# Shaping a minibinder for pimeloyl-ACP methyl ester carboxylesterase

The surface this binder covers on pimeloyl-ACP methyl ester carboxylesterase combines largely nonpolar helical faces, a glycine-rich loop and a longer, proline-rich loop. All structures and binding effects here are computational judgments of a modelled interface, not measurements.

Target sequence: MRSATLAVDGATLYYEIRGHGPLLLLIPGGGGDASHADPLADALASHFTVVAYDVRGYSRSTLHSGRPEPQHVAVQAEDAARLITHLSPHAPAYVVGGSNGAIVGLDLLARRPHLVHTLLAHEPPCFAILPDAPTHHAWIERVYQLLLDQGPAAAGAEFLAGIGEAMDPSPAPAQRTARDTETWARLAANGPIMMRYELREFTSYQPDLAALAAVSDRLILAAGHGTGSLLPARPAAALAERLGLPLRRLPGKHNGPRAHAPAFAARLIDLFTDRSPRPAVAAPPPPAPHCPPPAHPRGR

Starting binder: SINEILAYAIFVFLMYFDVDDEDLYKVARRIIKAYRKGDDHKIERILKGASPDNRDEIKEIISEYHSLT

This is the structural model for those sequences.
Amino acid sequence: MRSATLAVDGATLYYEIRGHGPLLLLIPGGGGDASHADPLADALASHFTVVAYDVRGYSRSTLHSGRPEPQHVAVQAEDAARLITHLSPHAPAYVVGGSNGAIVGLDLLARRPHLVHTLLAHEPPCFAILPDAPTHHAWIERVYQLLLDQGPAAAGAEFLAGIGEAMDPSPAPAQRTARDTETWARLAANGPIMMRYELREFTSYQPDLAALAAVSDRLILAAGHGTGSLLPARPAAALAERLGLPLRRLPGKHNGPRAHAPAFAARLIDLFTDRSPRPAVAAPPPPAPHCPPPAHPRGR
Amino acid sequence: SINEILAYAIFVFLMYFDVDDEDLYKVARRIIKAYRKGDDHKIERILKGASPDNRDEIKEIISEYHSLT
Repeated sequence: MRSATLAVDGATLYYEIRGHGPLLLLIPGGGGDASHADPLADALASHFTVVAYDVRGYSRSTLHSGRPEPQHVAVQAEDAARLITHLSPHAPAYVVGGSNGAIVGLDLLARRPHLVHTLLAHEPPCFAILPDAPTHHAWIERVYQLLLDQGPAAAGAEFLAGIGEAMDPSPAPAQRTARDTETWARLAANGPIMMRYELREFTSYQPDLAALAAVSDRLILAAGHGTGSLLPARPAAALAERLGLPLRRLPGKHNGPRAHAPAFAARLIDLFTDRSPRPAVAAPPPPAPHCPPPAHPRGR
Repeated sequence: SINEILAYAIFVFLMYFDVDDEDLYKVARRIIKAYRKGDDHKIERILKGASPDNRDEIKEIISEYHSLT
């Protein structure tokens, strides 16, 4: 395993690389980071060059402003695009996102489809597409207001009241390492940032259905087998219906990628290796200066 | 407050980390529910009723979080 950084517009992204094979980008869920992905990344490293990173303004990825800022789906999607372009300049990457990372993955696929071989989007919490969206927006607003009024413990308790049934216990290591302790420190510091600057924006995201439909052969929508019909699975089911795609059921619940990492990785390997190869990512053509649109199609 | 520190540390572990014992997981869930309701006496009762191993794990969770702040 190696670590490095990538300077992007407004931030310096920290990432970790392990394994060999085609590039696979893991996009963390809200408040997570690269080291939190260790169980899944280790299980995938036998088949992929796995990249896990800290999202801008979280953990080891510093904002150039030096202070927390509002988070935006399109900005995080562009960060993912920069990582793929940097690390896989000649081939599209596989992408896996869970929770808010699935939302980023959907926006990346919609905006930059040629960078993505196949996206697996696991339980994206884009509640805005649901018929009962106002109920869920009210809950997320209560989390935000509790954070401002009472602090992160009250906000966290309110958040867990809404999603706790969709979470499994995670296996603990036999011994905690210094890496584990440092990860806990970072994720504890991320929580208030996520609840204040990310959660309302991301749960209000509207996927670009027309763009996704145009590249639906690059999209796998997933939910936990144990999540059933609970809220975190509902947006993925709604997207699958609207796009005419199957909803894949994977091990565990909302946190299945971590709590059931070996079994989850085995399903990812099967799903991704059943896909046809895609052409290498082409460099964009230089922009044409001040050219009016042609009256007729060019013969190329 | 100590209950505020405990509740946030439990939130982080239930969201992101390893609460590997089903009994510990249930104790942690009960504490966070009691905290949401403002019932400090129930939090004390839950902790007193928990096994020695579960109390020790919860104390370690608090100690690690406290050392970060």

Each variant is made from, and compared with, the working design, meaning the best so far.

## F17L + L68Y

Would you expect F17L + L68Y to loosen the binder's hold? No, the predicted hold is about the same.

In the binder's loop, Leu17 touches target Trp184 as phenylalanine does and adds Leu187. On helix 4, Tyr68 keeps target Trp184 and Ala185 and adds Thr181. The extra contact brings no evident gain, so the starting binder remains the working design.

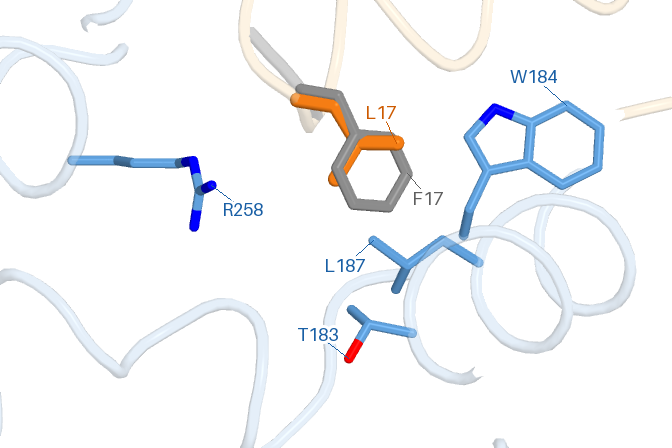
F17L near target Trp184, Leu187 and Arg258, with the old side chain gray, the new one orange and target residues blue. Only one of the repeated predictions is pictured each time, with dashes for its possible hydrogen bonds; the discussion ignores those that don't recur across predictions.

## F13R + M15W

What does F13R + M15W do to binding strength? Predicted strength increases, and both mutations carry forward.

On helix 1, Trp15 retains methionine's contacts with target Phe159, Ile163 and Met167, trades Leu160 for His254, and hydrogen-bonds to the Gly30 backbone. Binder Arg13 still meets target Trp184 but brings positive charge near Arg176. Tryptophan's broad ring and NH donor plausibly explain the gain, though neither mutation is tested alone.

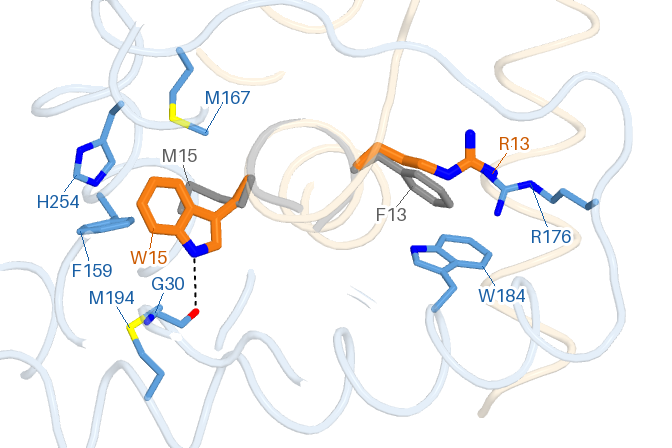
M15W and F13R with target Gly30, Phe159, Arg176, Trp184 and His254.

## L14I + F17G + D21G + Y25L

Is there any binding benefit from L14I + F17G + D21G + Y25L? Yes, a predicted benefit, making this the working design.

Binder Ile14 reaches target Met167 as well as Leu160. Gly17 gives up packing against target Thr183, Trp184 and Leu187, while its backbone gains a hydrogen bond to Arg258. Binder Gly21 grazes target Pro169, and Leu25 on helix 2 stays against target Asp168 and Pro169 without tyrosine's bond to Met167. A more flexible loop may help, but the credit cannot be divided.

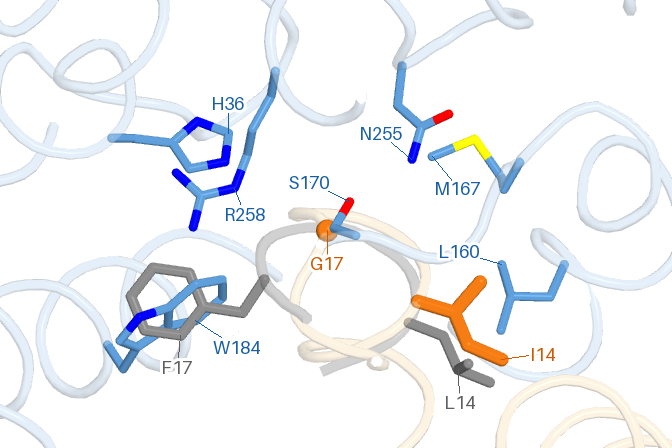
F17G and L14I with target Leu160, Met167, Ser170 and Arg258.

## E4R + R13Y + R29Q

Is binding lower or higher after E4R + R13Y + R29Q? Far lower, by prediction, so the variant is dropped.

On helix 2, Arg29 hydrogen-bonds to the target backbone at Gly164 and Met167, whereas the shorter Gln29 makes no lasting contact. Binder positions 4 and 13 touch little either way, but Trp15 and Tyr16 lose bonds to the target's glycine-rich loop. These lost hydrogen bonds may explain the decline.

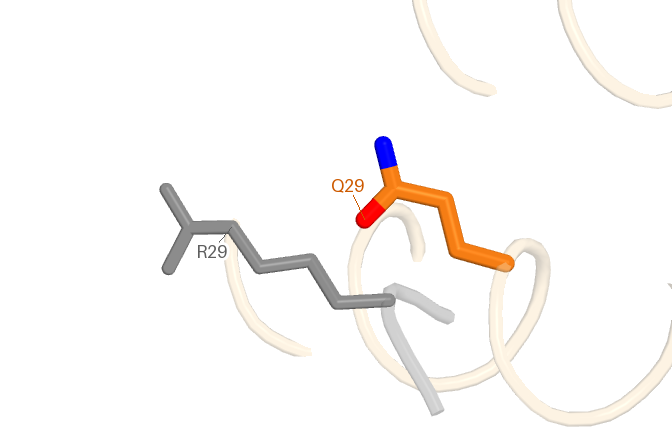
R29Q, with the old binder laid onto the new pose and no target residue near enough to draw.

## E57Y + Y65Q + T69Q

Does the E57Y + Y65Q + T69Q variant bind less or more avidly? More avidly, as modelled, and it becomes the working design.

On helix 4, Tyr57 just reaches target Arg176, and Gln65 has less contact with target Ala188 than tyrosine does. The binder's last residue stays clear of the target. These contacts hardly explain the gain, although binder Tyr16 recovers a hydrogen bond to target Gly30.

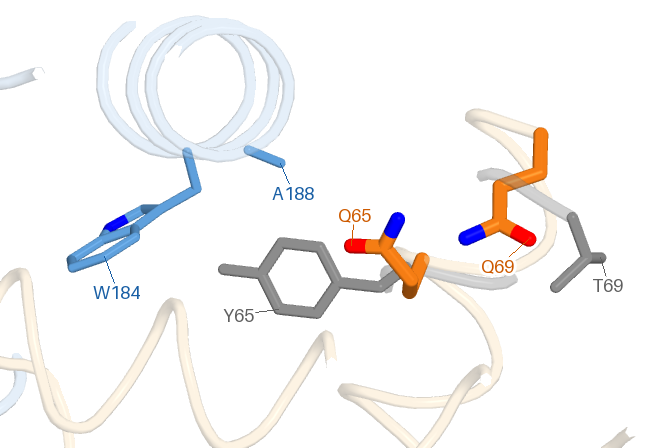
Y65Q and T69Q with target Trp184 and Ala188.

## E22Q + L25G + Y35L + L68K

True or false: E22Q + L25G + Y35L + L68K would outperform the working design? False: predicted binding is far worse, and nothing carries forward.

Beforehand, binder Glu22 and Leu25 rest on target Pro169, Tyr35 on target Ala153, and Leu68 on target Ala185. The variant cannot be placed reliably, so its contacts are unknown. Glycine may both remove packing and destabilize helix 2.

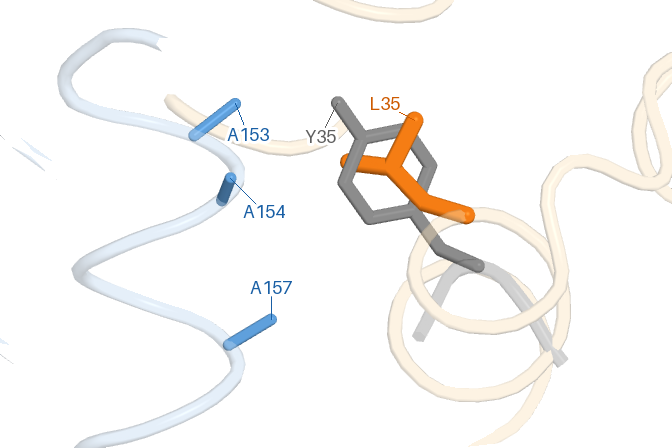
Y35L with target Ala153, Ala154 and Ala157.

## W15Y + Y16F + D20P

Would you expect W15Y + Y16F + D20P to loosen the hold? No, the computed hold is essentially unchanged, and the working design stays.

Binder Tyr15 preserves the bond to target Gly30 and packing with Phe159 and Ile163. Phe16 loses the hydroxyl's bonds to target Gly30 and Gly31 but keeps the ring's contacts. Pro20 retains only packing against target Ala172. Aromatic rings at binder positions 15 and 16 seem sufficient in this combination.

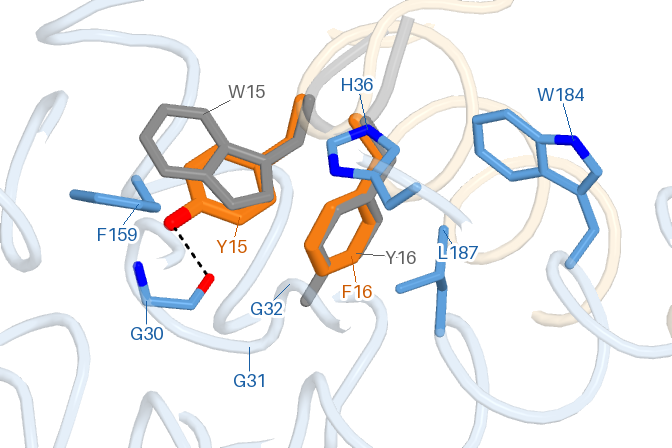
Y16F and W15Y with target Gly30, Gly31, His36, Phe159 and Trp184.

## Y16E + Y35E

How does Y16E + Y35E affect binding strength? Predicted strength falls sharply, and the pair is discarded.

Binder Tyr16 nestles among target Gly31, Gly32, His36, Trp184 and Leu187. In a different pose, Glu16 instead hydrogen-bonds to target Ser170 and Trp184 and forms a salt bridge with Arg258. Glu35 loses tyrosine's contact with target Ala153. New polar bonds apparently cannot replace the aromatic packing.

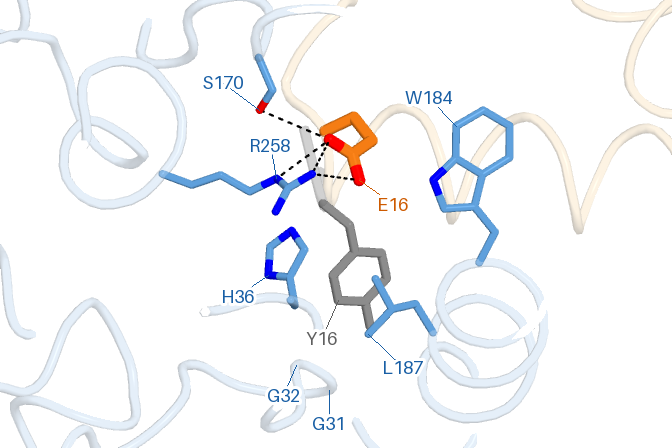
Y16E with target His36, Ser170, Trp184 and Arg258.

## I14V + Y16G + V19P + N54I

Does I14V + Y16G + V19P + N54I bring any benefit? None. It is a large predicted liability and is not kept.

No trustworthy pose emerges. Gly16 removes the binder's well-embedded ring, and Pro19 lacks a backbone NH where valine pairs with the backbone of target Ser170. Either could matter more than trimming binder Ile14, which meets target Leu160 and Met167, or replacing binder Asn54, outside the interface.

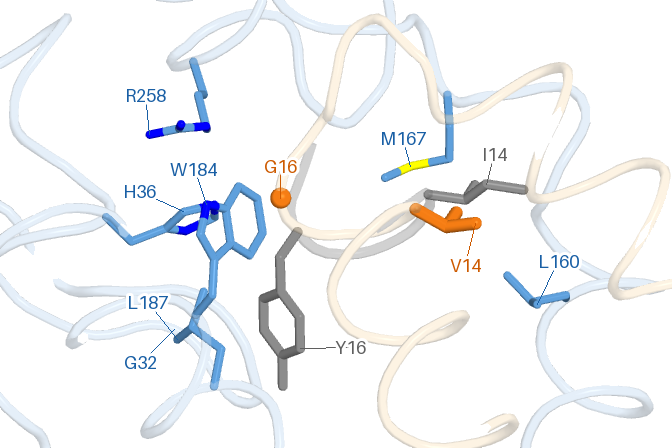
Y16G and I14V with target His36, Leu160, Met167 and Trp184.

## E4P + V19P + E60R + Q69M

After E4P + V19P + E60R + Q69M, is binding lower or higher? Much lower in the prediction, leaving the working design in place.

Without a dependable pose, only the old contacts offer clues. Binder Glu60 forms a salt bridge with target Arg176, which arginine would repel. Prolines may disturb helix 1 and the binder loop's pairing with target Ser170. Binder Gln69 has no regular partner to lose.

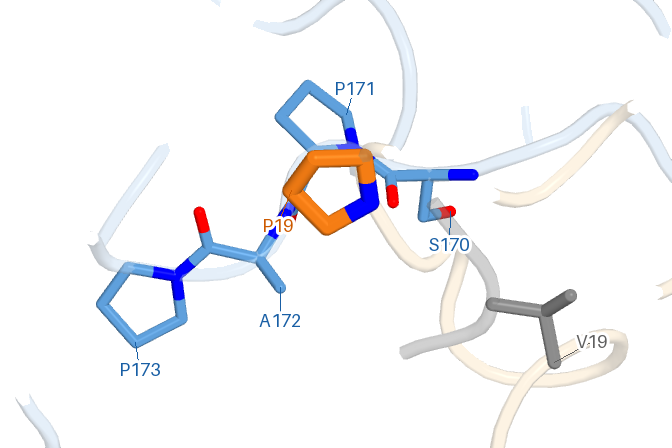
V19P, laid onto the earlier design's pose, with target Ser170, Pro171, Ala172 and Pro173.

## R13K + G17L

Would the R13K + G17L variant bind less or more avidly? About equally, as computed, so it is not adopted.

Binder Lys13 mimics arginine beside target Trp184 and Arg176. Leu17 keeps the backbone bond to target Arg258 and adds packing with Trp184 and Leu187. Meanwhile, binder Trp15 loses target Gly30 and Met194, so gains and losses may cancel.

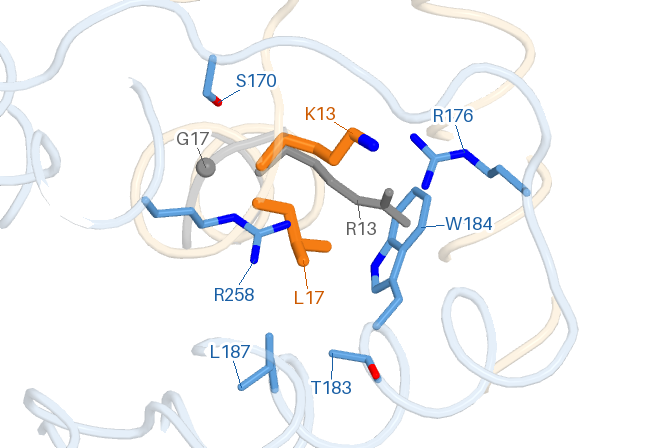
G17L and R13K with target Arg176, Trp184, Leu187 and Arg258.

## L25P + R29S + I32F + R36Y

True or false: L25P + R29S + I32F + R36Y would beat the working design? False: it is predicted to bind far worse and is set aside.

Along binder helix 2, Pro25 only brushes target Pro169, and Ser29 loses arginine's bonds to the target backbone. Phe32 keeps target Ala157 and Leu160, while Tyr36 reduces packing and a salt bridge to a hydrogen bond with target Glu158. Lost arginine contacts and a proline-strained helix are both plausible causes.

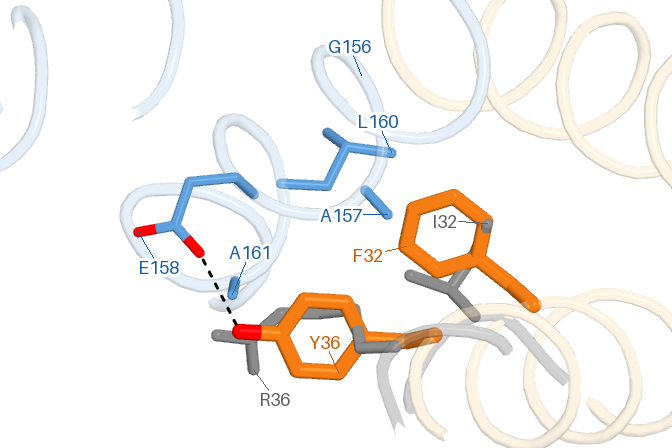
R36Y and I32F with target Ala157, Glu158, Leu160 and Ala161.

## F11V + L25Q + Y35F

Would you expect F11V + L25Q + Y35F to loosen the hold? Yes, the modelled hold loosens greatly, and the working design stands.

On helix 1, Val11 keeps target Gly156 and Leu160 but misses phenylalanine's other partners, Phe159 and Met195. Polar Gln25 merely skims target Asp168 and Pro169, where leucine packs, while Phe35 still meets target Ala153. Reduced nonpolar packing probably contributes.

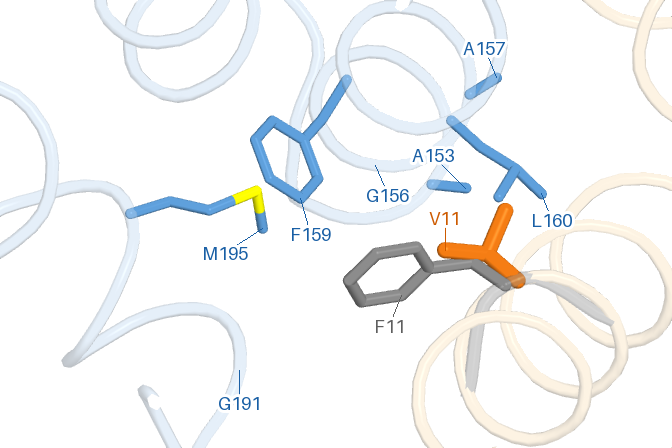
F11V with target Gly156, Phe159, Leu160 and Met195.

## Y16F + R29K

What is the impact of Y16F + R29K on binding strength? Predicted strength drops steeply, so neither mutation is kept.

The variant's placement is uncertain. Phe16 lacks the hydroxyl that bonds to target Gly30 and Gly31, and Lys29 may not bridge target Gly164 and Met167 as arginine does. Because Y16F is tolerated alongside W15Y + D20P, suspicion falls on R29K or on this particular pairing.

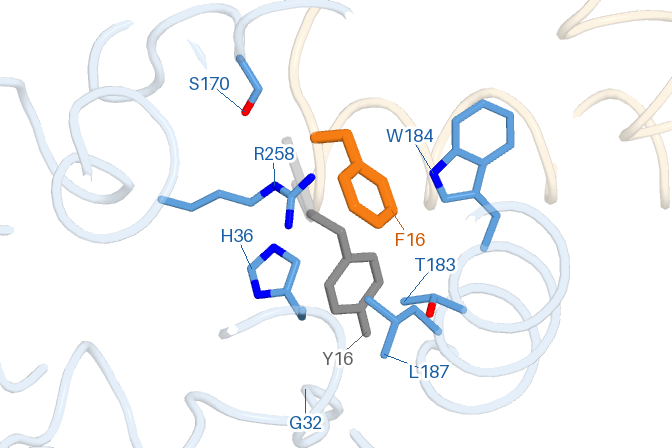
Y16F with target Gly32, His36, Trp184 and Leu187.

## Y16F + D20P + E22D + K33A

Any binding benefit from Y16F + D20P + E22D + K33A? Neither benefit nor harm is predicted, and the working design remains.

Binder Phe16 again keeps its ring contacts, and Pro20 rests on target Ala172 without aspartate's hydrogen bonds. Asp22 has less contact with target Pro169 but avoids the like charge of Asp168. Binder position 33 stays out of contact. The Tyr16 hydroxyl appears dispensable, at least with Pro20 present.

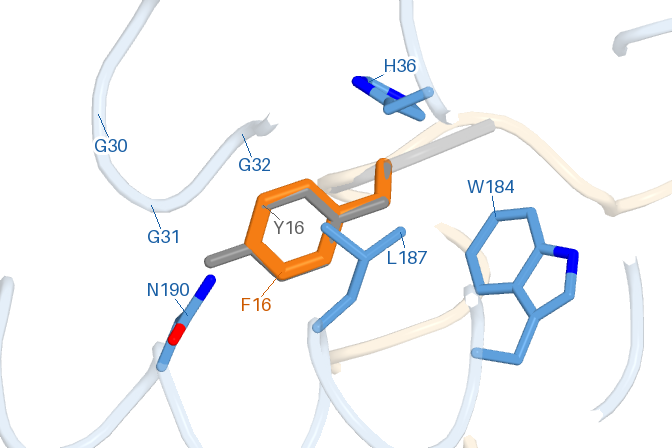
Y16F with target Gly30, Gly31, His36 and Trp184.

## Y8F + G17E + Y35R

Is binding lower or higher with Y8F + G17E + Y35R? Predicted binding is far lower, and the variant is rejected.

No reliable pose is available to explain this. On helix 1, Phe8 cannot make tyrosine's hydrogen bond to the target Ala188 backbone. Binder Glu17 may constrain the loop or bury a charge, and Arg35 replaces a ring lying against target Ala153. Any of these could contribute.

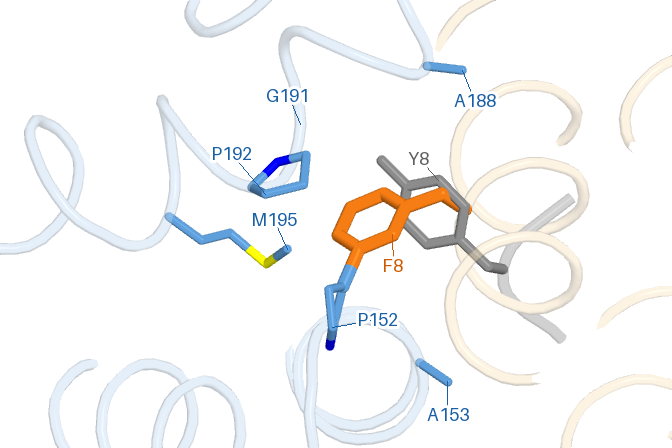
Y8F with target Pro152, Ala153 and Ala188.

## The resulting design

The best design carries F13R + L14I + M15W + F17G + D21G + Y25L + E57Y + Y65Q + T69Q. Its predicted binding is far better than the starting binder's, and its interface is modelled with confidence.

Final sequence: SINEILAYAIFVRIWYGDVDGEDLLKVARRIIKAYRKGDDHKIERILKGASPDNRDYIKEIISEQHSLQ

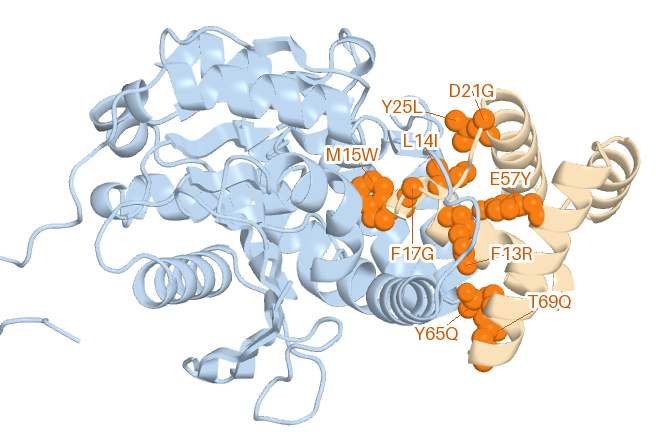
The whole complex, with the target pale blue, the binder pale orange and side chains that differ from the start as orange spheres.

## What this target wants from a binder

The predictions favor an aromatic face on binder helix 1: Tyr8 against target Ala188, Phe11 against target Phe159 and Met195, and Trp or Tyr at position 15, able to donate a hydrogen bond to target Gly30. Position 16 suits a ring beside target His36 and Trp184, either Tyr or, alongside Pro20, Phe.

In the binder loop, they favor backbone bonds to target Ser170 and Arg258, with Gly or Leu at 17 and Val at 19. On helix 2, they favor nonpolar packing from Leu25, Ile32 and Tyr35, with Arg29 reaching the target backbone and Arg36 pairing with target Glu158.

Variants with Gly or Glu at binder position 16, Val at 11, Pro at 19, Gly, Pro or Gln at 25, or a replacement for Arg29 or Tyr35 all show much weaker predicted binding. These are changes to avoid, although each comes with other mutations and its individual cost remains an inference.